# Nanobody mutations at an interface with ribosomal protein uL24

The target is the bacterial large ribosomal subunit protein uL24.

Target sequence: MKIRKGDNVKILSGKDRGKTGKVSRVFGKEKRALVEGMNLVKRHTRPRRQGEKGQRVTVPASIDLSNLALVCPKCSKPTRIGYKIGNNSKFRTCKKCKSEV

Starting nanobody, numbered sequentially along the chain: EVQLLESGGGLVQPGGSLRLSCAASGFTFSSYNMSWVRQAPGKGPEWVSGISDSPRMTYYADSVQGRFTISRDNSKNTLYLQMNSLRAEDTAVYYCARYELGLDRRYNLTIRIDSRGQGTLVTVSS

Co-folded model of the target and the binder:
Amino acid sequence: MKIRKGDNVKILSGKDRGKTGKVSRVFGKEKRALVEGMNLVKRHTRPRRQGEKGQRVTVPASIDLSNLALVCPKCSKPTRIGYKIGNNSKFRTCKKCKSEV
Amino acid sequence: EVQLLESGGGLVQPGGSLRLSCAASGFTFSSYNMSWVRQAPGKGPEWVSGISDSPRMTYYADSVQGRFTISRDNSKNTLYLQMNSLRAEDTAVYYCARYELGLDRRYNLTIRIDSRGQGTLVTVSS
């Protein structure tokens, strides 16, 4: 998993292509994320019981992680994520400027 | 243990306003998404509004959009619901609730309530 909650990302495809935003949630199992203010859709909640009615809500739709690029906080460019091994950990790096991110 | 204590309910005339509060304890409040759920007499529960942990993102059911405002103060572990332009159909017990986001098989966002309080009664009556 490369992208984390709080990362600034560029959207690479779809109606929001080229826009940037902050990742608000990562669904690691599904390899998807929510990006603040992006892909807002109306959804009907499913009824759970007999007689219960679904509700219309406006929520962000998830975006495939492959359609997001990290915007490096150091060089401000959309980038791929590399890794370096530290003394006690592996940390992310920007492949363009080589800074830790 | 999670504890959620709602307050601020009461009797109000149509067109009036109320502000609900929910005091939270027993968990790291600032790390959880919060919501208001209501249950009118003789009806099933209805999700009203939600707010993210950050708390930059807010969500509303269409039935309350433009009239209700959810907010939170993470320093006071408190969730709020400002209810304006109240209508008779807003009469319900209002519950403070913690929720989690998930995805279904089609990657549609799902909302699961994992805890709620005992509720506070709001009656809108002329």

All structures and binding outcomes described here are computational predictions, not measurements.

## CDR3 and CDR2 at target R32, L34 and R43

Round 1 tests Y107G in the binder's CDR3, where the tyrosine rests against target E30 and R32 and its backbone hydrogen-bonds to target S62. The mutant is inferior by the score, so the starting design remains the parent sequence. No reliable pose is obtained. Glycine removes the packing surface and loosens the backbone, either of which could unsettle the loop.

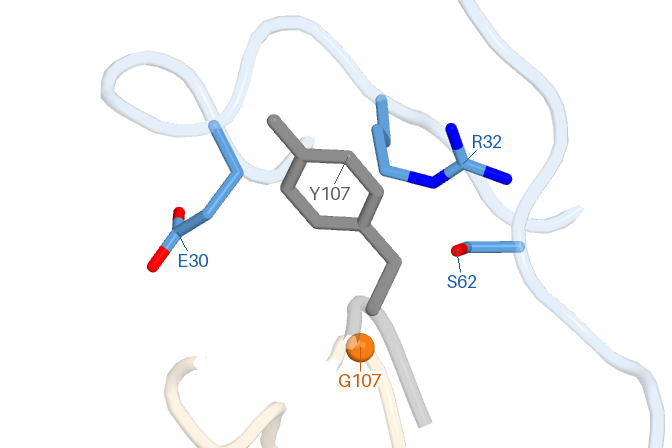
Y107G is shown near target E30, R32 and S62, with the old side chain in gray, the new residue in orange and target residues in blue. Here and below, any dashes link polar atoms that lie close in one sampled model; the text counts only contacts that most of the models share.

Round 2 introduces S52M in CDR2, replacing a serine with no persistent target contact. By the score, this design is superior and becomes the parent sequence. M52 reaches target L34, and binder M57 gains contact with target P60. Meanwhile, binder R56 loses its salt bridge to target E36, and binder L109 leaves target V59. The longer, flexible side chain probably helps by covering a hydrophobic strand residue beyond the reach of serine.

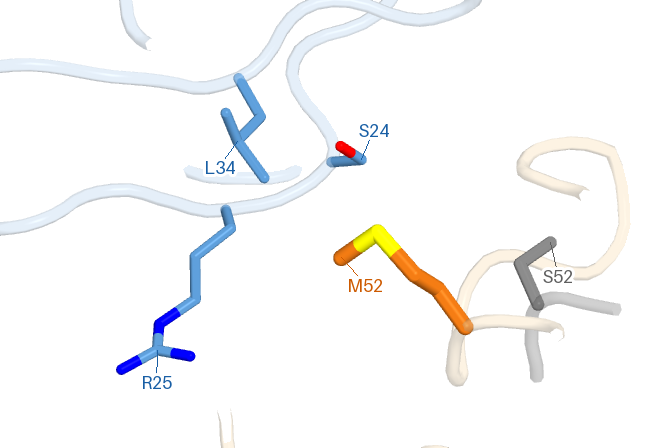
S52M is shown with target S24, R25 and L34.

In round 3, N108Y replaces a CDR3 asparagine that lies against target R43. The variant is comparable to the parent sequence by the score and is not retained. Y108 meets the same arginine, while binder M52 adds contact with target S24. The ring apparently offers little over asparagine here.

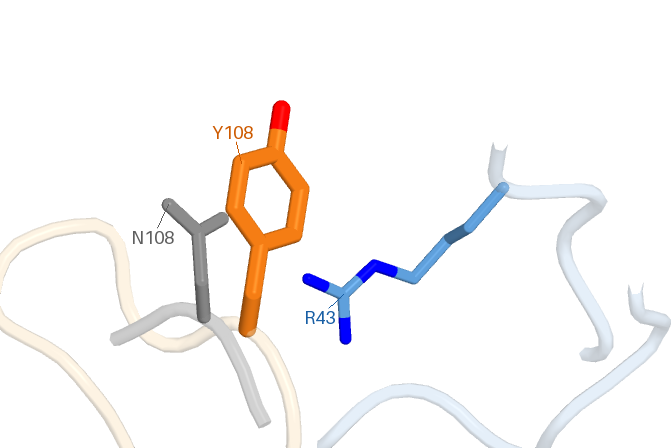
N108Y is shown beside target R43.

Round 4 examines Y107L, at the tyrosine contacting target E30 and R32. The score is essentially unchanged, and the parent sequence stands. Leucine keeps both contacts, suggesting that an aliphatic side chain can cover the hydrocarbon portions of these charged residues about as well as a ring.

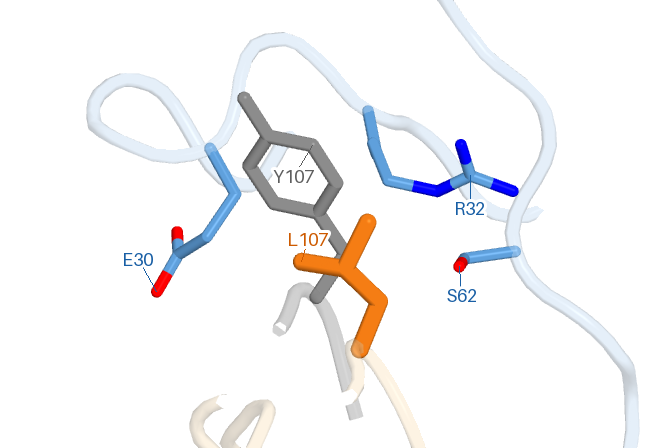
Y107L is shown with target E30, R32 and S62.

## The target F27 patch and the region around K5 and R25

Round 5 combines L103I+L109H in CDR3. L103 sits among target F27, E30, R32 and S62, while L109 contacts target F27 and P60 and hydrogen-bonds through its backbone to target R43. The pair is far inferior by the score and is discarded. The complex cannot be modelled with confidence. Branching close to the backbone at 103 and a polar ring at 109 could each disturb packing around target F27, but their effects are not separated.

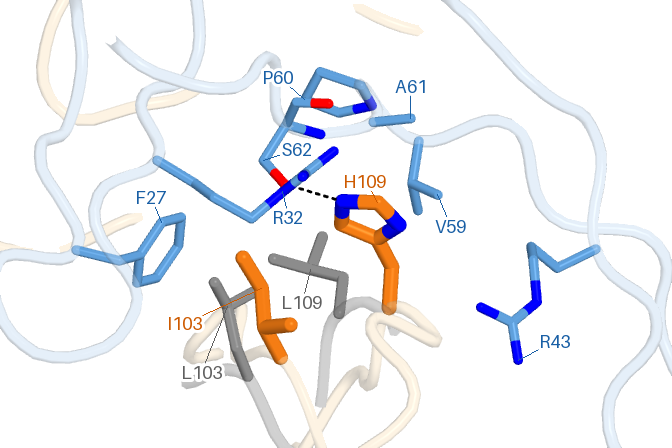
L103I+L109H is shown with target F27, R32, R43 and V59 through S62.

Round 6 makes D53E+Y59I in CDR2, where D53 forms a salt bridge with target K5 and Y59 covers target V59 and P60. By the score, the result is inferior, and the parent sequence is kept. Both new residues retain the same partners, so the contacts do not explain the decline.

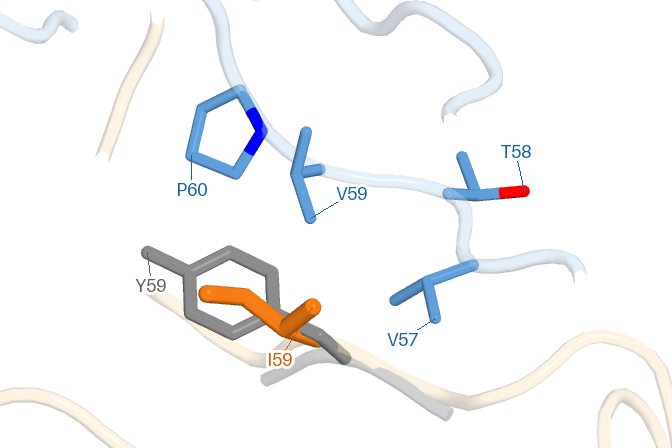
Y59I is shown with target V57, T58, V59 and P60.

Round 7 tests L103N, changing only the leucine nestled among target F27, E30, R32 and S62. This mutation is far inferior by the score and is dropped. No dependable binding arrangement emerges. Because asparagine is roughly similar to leucine in shape but polar, the position seems to need a hydrophobic surface against target F27.

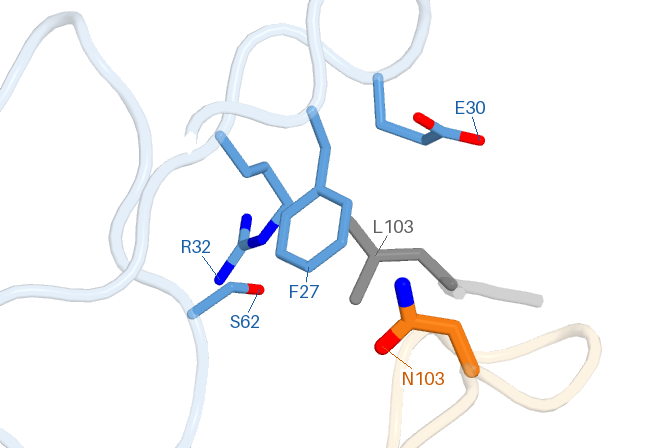
L103N is shown among target F27, E30, R32 and S62.

Round 8 pairs D53E+S54H in CDR2. D53 is salt-bridged to target K5, and S54 only grazes target K5, S24 and E36. The design is inferior by the score and is set aside. E53 keeps the salt bridge and both new side chains lean against target K5, but binder M57 loses target P60. Both designs containing D53E fall behind, which may reflect a preference for the shorter acid, although that mutation is never tested alone.

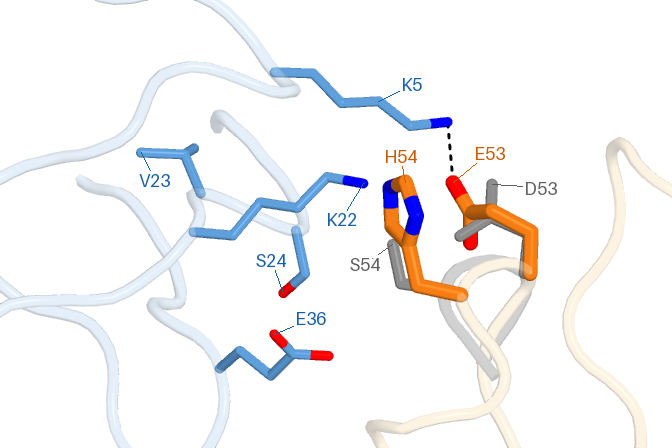
D53E+S54H is shown with target K5, K22, V23, S24 and E36.

Round 9 applies N33D+N108Y. N33 in CDR1 has no lasting target contact, and N108 in CDR3 adjoins target R43. The combination is superior by the score, and both mutations enter the parent sequence. D33 forms a salt bridge with target R25, while Y108 stays against target R43. Binder D53 also pairs with target R25, and binder M52 gains target S24. Since N108Y alone is neutral on the same parent sequence in round 3, the benefit likely comes from placing an acid beside target R25, though cooperation between the mutations remains possible.

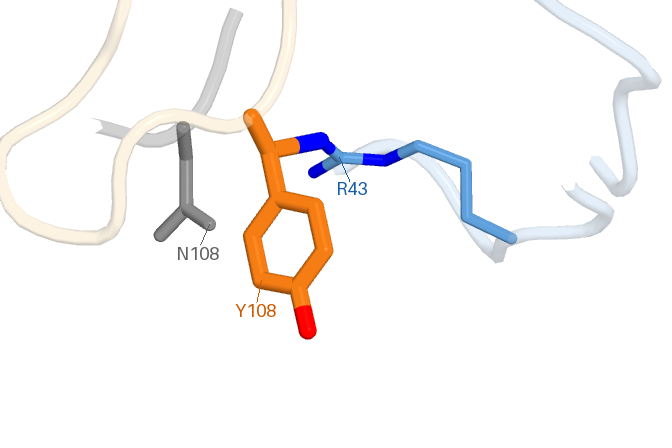
N108Y is shown next to target R43.

## CDR3 at target S62, T45 and V59

Round 10 repeats Y107G in the updated parent sequence, where the tyrosine still contacts target E30 and R32 and makes a backbone hydrogen bond to target S62. It is again inferior by the score and is not adopted. This time a pose is available: G107 preserves the hydrogen bond but loses both packing contacts. Together with the tolerance for leucine, this suggests that side-chain bulk contributes something the backbone bond cannot supply.

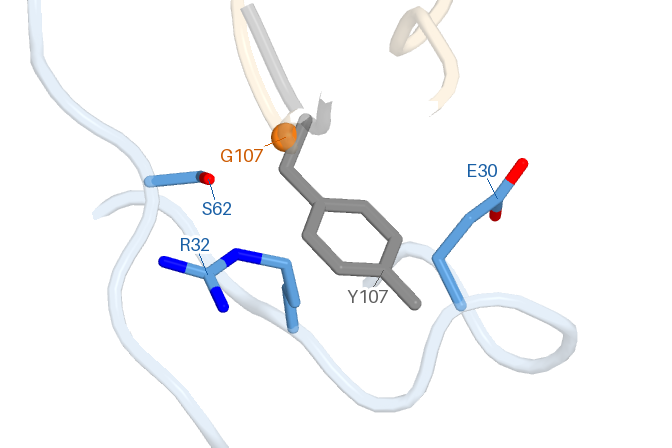
Y107G is shown alongside target E30, R32 and S62.

Round 11 introduces I111W+R112E toward the end of CDR3, where neither original residue consistently touches the target. By the score, the double mutant is superior, and it becomes the parent sequence. W111 lies against target T45 and V59, E112 has no stable partner, and framework residue D62 of the binder gains contact with target V57. The broad indole plausibly spans the two strand residues better than isoleucine. The charge reversal could also suit this lysine- and arginine-rich target at longer range, so neither mutation can take sole credit.

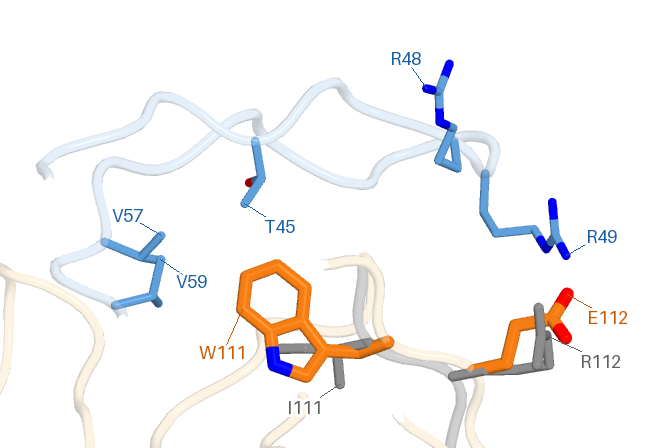
I111W+R112E is shown with target T45, R48, R49, V57 and V59.

## Contacts around target R25 and R43

Round 12 tests M52W+L101M. M52 in CDR2 now contacts target S24, R25 and L34, and L101 in CDR3 rests on target F27. The outcome is far inferior by the score, leaving the parent sequence unchanged. W52 keeps the methionine's partners, but M101 only brushes target R25, F27 and L34. Binder M57 loses target P60, although binder E46 and L109 gain target Q55 and V59, respectively. Looser packing on target F27, crowding by the rigid tryptophan, or both may be responsible.

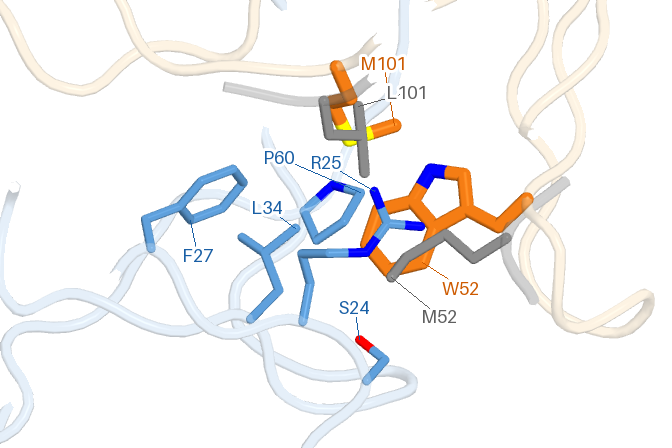
M52W+L101M is shown with target S24, R25, F27, L34 and P60.

In round 13, D33A+Y108E alters the CDR1 aspartate paired with target R25 and the CDR3 tyrosine lying against target R43. The design is far inferior by the score and is not carried forward. A33 has no persistent contact, and binder M52 disengages from target S24, R25 and L34. E108 forms a salt bridge with target R43, and binder S54 hydrogen-bonds to target E36. These polar additions apparently cannot replace the charge pairing and packing around target R25, though glutamate at 108 may carry its own cost.

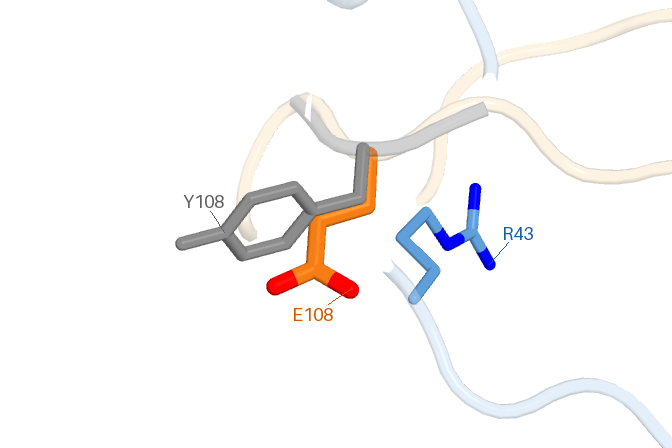
Y108E is shown with target R43.

## CDR3 and CDR2 along target V57 to S62

Round 14 makes L109Q+W111I in CDR3. L109 contacts target F27, L34 and P60, with a backbone hydrogen bond to target R43, and W111 covers target T45 and V59. By the score, the variant is far inferior and is discarded. Q109 instead meets target V59 and A61 and hydrogen-bonds to the backbone of target P60, while I111 touches target T45, V57 and V59. Binder W47 and Y59 gain packing, but binder Y60 and D62 lose their backbone hydrogen bonds to target T58 and R56, respectively. A polar residue at the hydrophobic patch, combined with less bulk at 111, may shift how the whole nanobody sits.

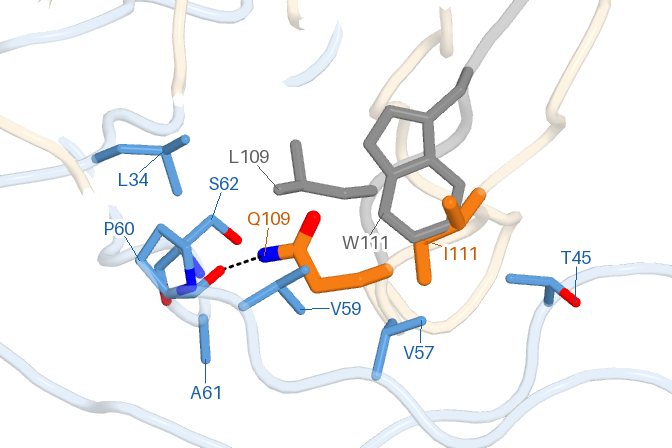
L109Q+W111I is shown with target L34, T45, V57 and V59 through S62.

Round 15 examines Y107I+L109V. Y107 lies against target E30 and R32, and L109 against target F27, L34 and P60. This pair is far inferior by the score, and the parent sequence stands. I107 hydrogen-bonds through its backbone to target S62 but loses the tyrosine's packing. V109 keeps target L34 and P60 while losing target F27 and the backbone bond to target R43. Binder R106 and Y108 gain contacts, whereas binder M57, Y59 and D62 lose some. Both replacements are β-branched and may lack the reach or shape this loop needs, although their individual costs are unknown.

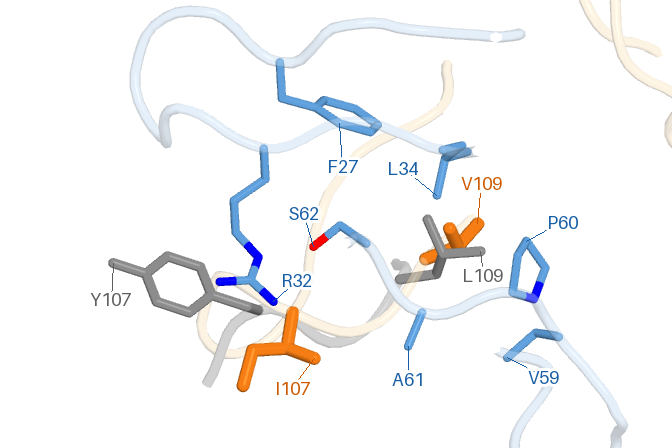
Y107I+L109V is shown with target F27, R32, L34 and V59 through S62.

Round 16 tests Y107F, removing the hydroxyl from the ring that contacts target E30 and R32. The mutant is about level by the score, so the parent sequence keeps tyrosine. F107 preserves both contacts and the backbone hydrogen bond to target S62. As with leucine, the hydroxyl appears dispensable when the packing survives.

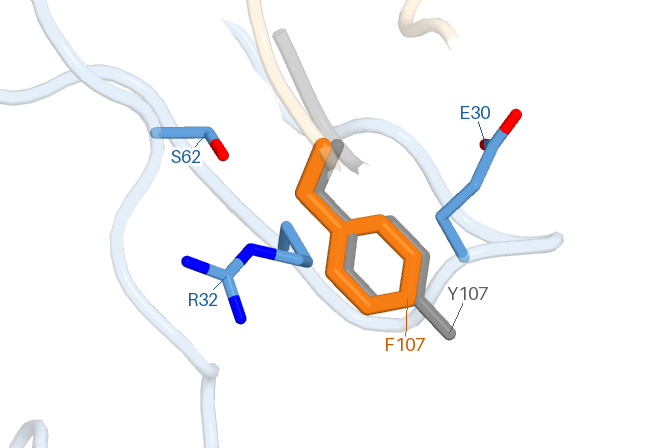
Y107F is shown near target E30, R32 and S62.

Round 17 combines G102L+W111V in CDR3, where G102 makes only marginal contact with target F27 and W111 spans target T45 and V59. The result is far inferior by the score and is dropped. L102 finds no steady partner, and V111 merely skims target T45, V57 and V59. Binder D62 loses its salt bridge to target R56 and its contact with target V57, and binder M52 loses target S24. Valine is probably too small to replace the indole, and losing glycine may also restrict the loop's conformation.

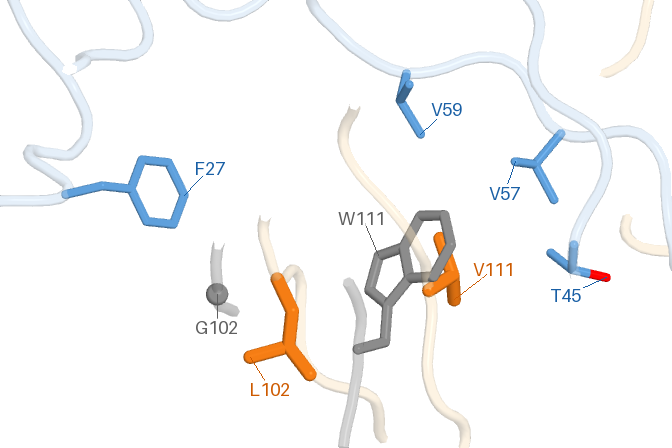
G102L+W111V is shown with target F27, T45, V57 and V59.

Round 18 applies M57V+L109F. M57 in CDR2 contacts target S24, V35, E36 and P60, while L109 in CDR3 contacts target F27, L34 and P60. By the score, the design is far inferior and is not kept. The new valine retains only target E36. F109 meets target L34, V59 and P60 but loses target F27 and the backbone bond to target R43. Binder R56 regains its salt bridge to target E36, but binder D62 and Y107 lose hydrogen bonds to target T58 and S62, respectively. Shortening one side chain and enlarging the other likely spoils the fit, even though both remain hydrophobic.

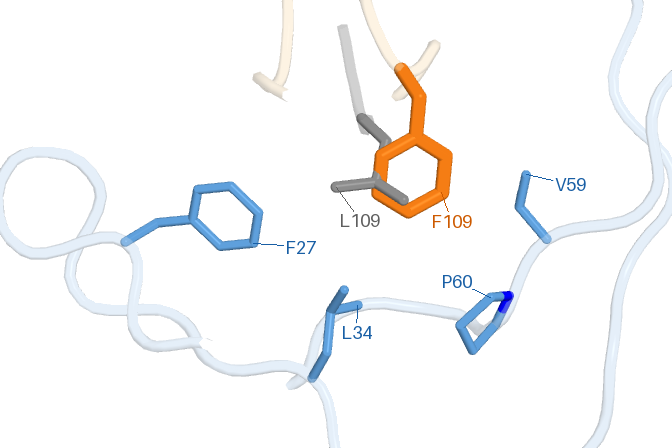
L109F is shown with target F27, L34, V59 and P60.

## The interface as a whole

The best design is the parent sequence established in round 11, carrying N33D+S52M+N108Y+I111W+R112E. It is far superior to the starting nanobody by the score, and its interface is predicted with confidence.

Final sequence: EVQLLESGGGLVQPGGSLRLSCAASGFTFSSYDMSWVRQAPGKGPEWVSGIMDSPRMTYYADSVQGRFTISRDNSKNTLYLQMNSLRAEDTAVYYCARYELGLDRRYYLTWEIDSRGQGTLVTVSS

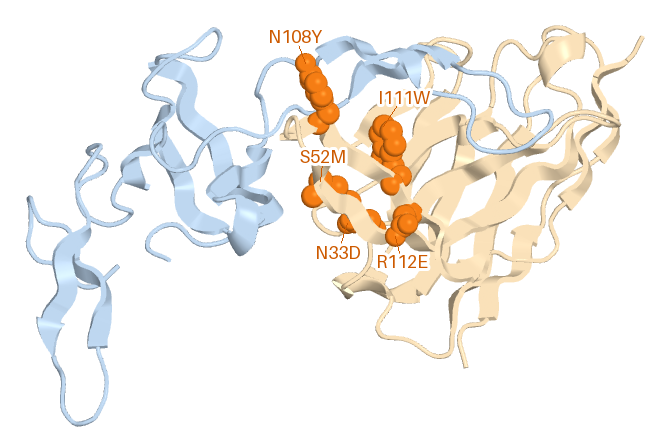
The final complex is shown with the target in pale blue, the binder in pale orange and side chains that differ from the start as orange spheres.

The predictions favor a binder that covers target F27, L34, V59 and P60 with closely fitted hydrophobic side chains. In the best design, these are leucines at 101, 103 and 109, methionines at 52 and 57, tyrosine at 59, and a tryptophan at 111 that also reaches target T45. Single mutations support M52 and L103, whereas evidence for the others comes from paired changes, including the joint arrival of W111 and E112. Binder position 107 needs enough reach to cover target E30 and R32, which tyrosine, phenylalanine and leucine all provide. Position 108 accepts asparagine or tyrosine.

Around this core, the models favor aspartates at binder positions 33 and 53, facing target R25 and, for D53, also target K5. Framework residues W47, Y60 and D62, which are never mutated, hold the target strand from Q55 to T58, with D62 salt-bridged to target K42 and R56.

The predictions disfavor glycine at binder position 107 and polar asparagine at 103. They also disfavor every tested combination that replaces L109, shrinks W111 or M57, lengthens D53 or removes the charge of D33. New salt bridges or hydrogen bonds elsewhere do not rescue predicted binding in the designs that give up this core packing.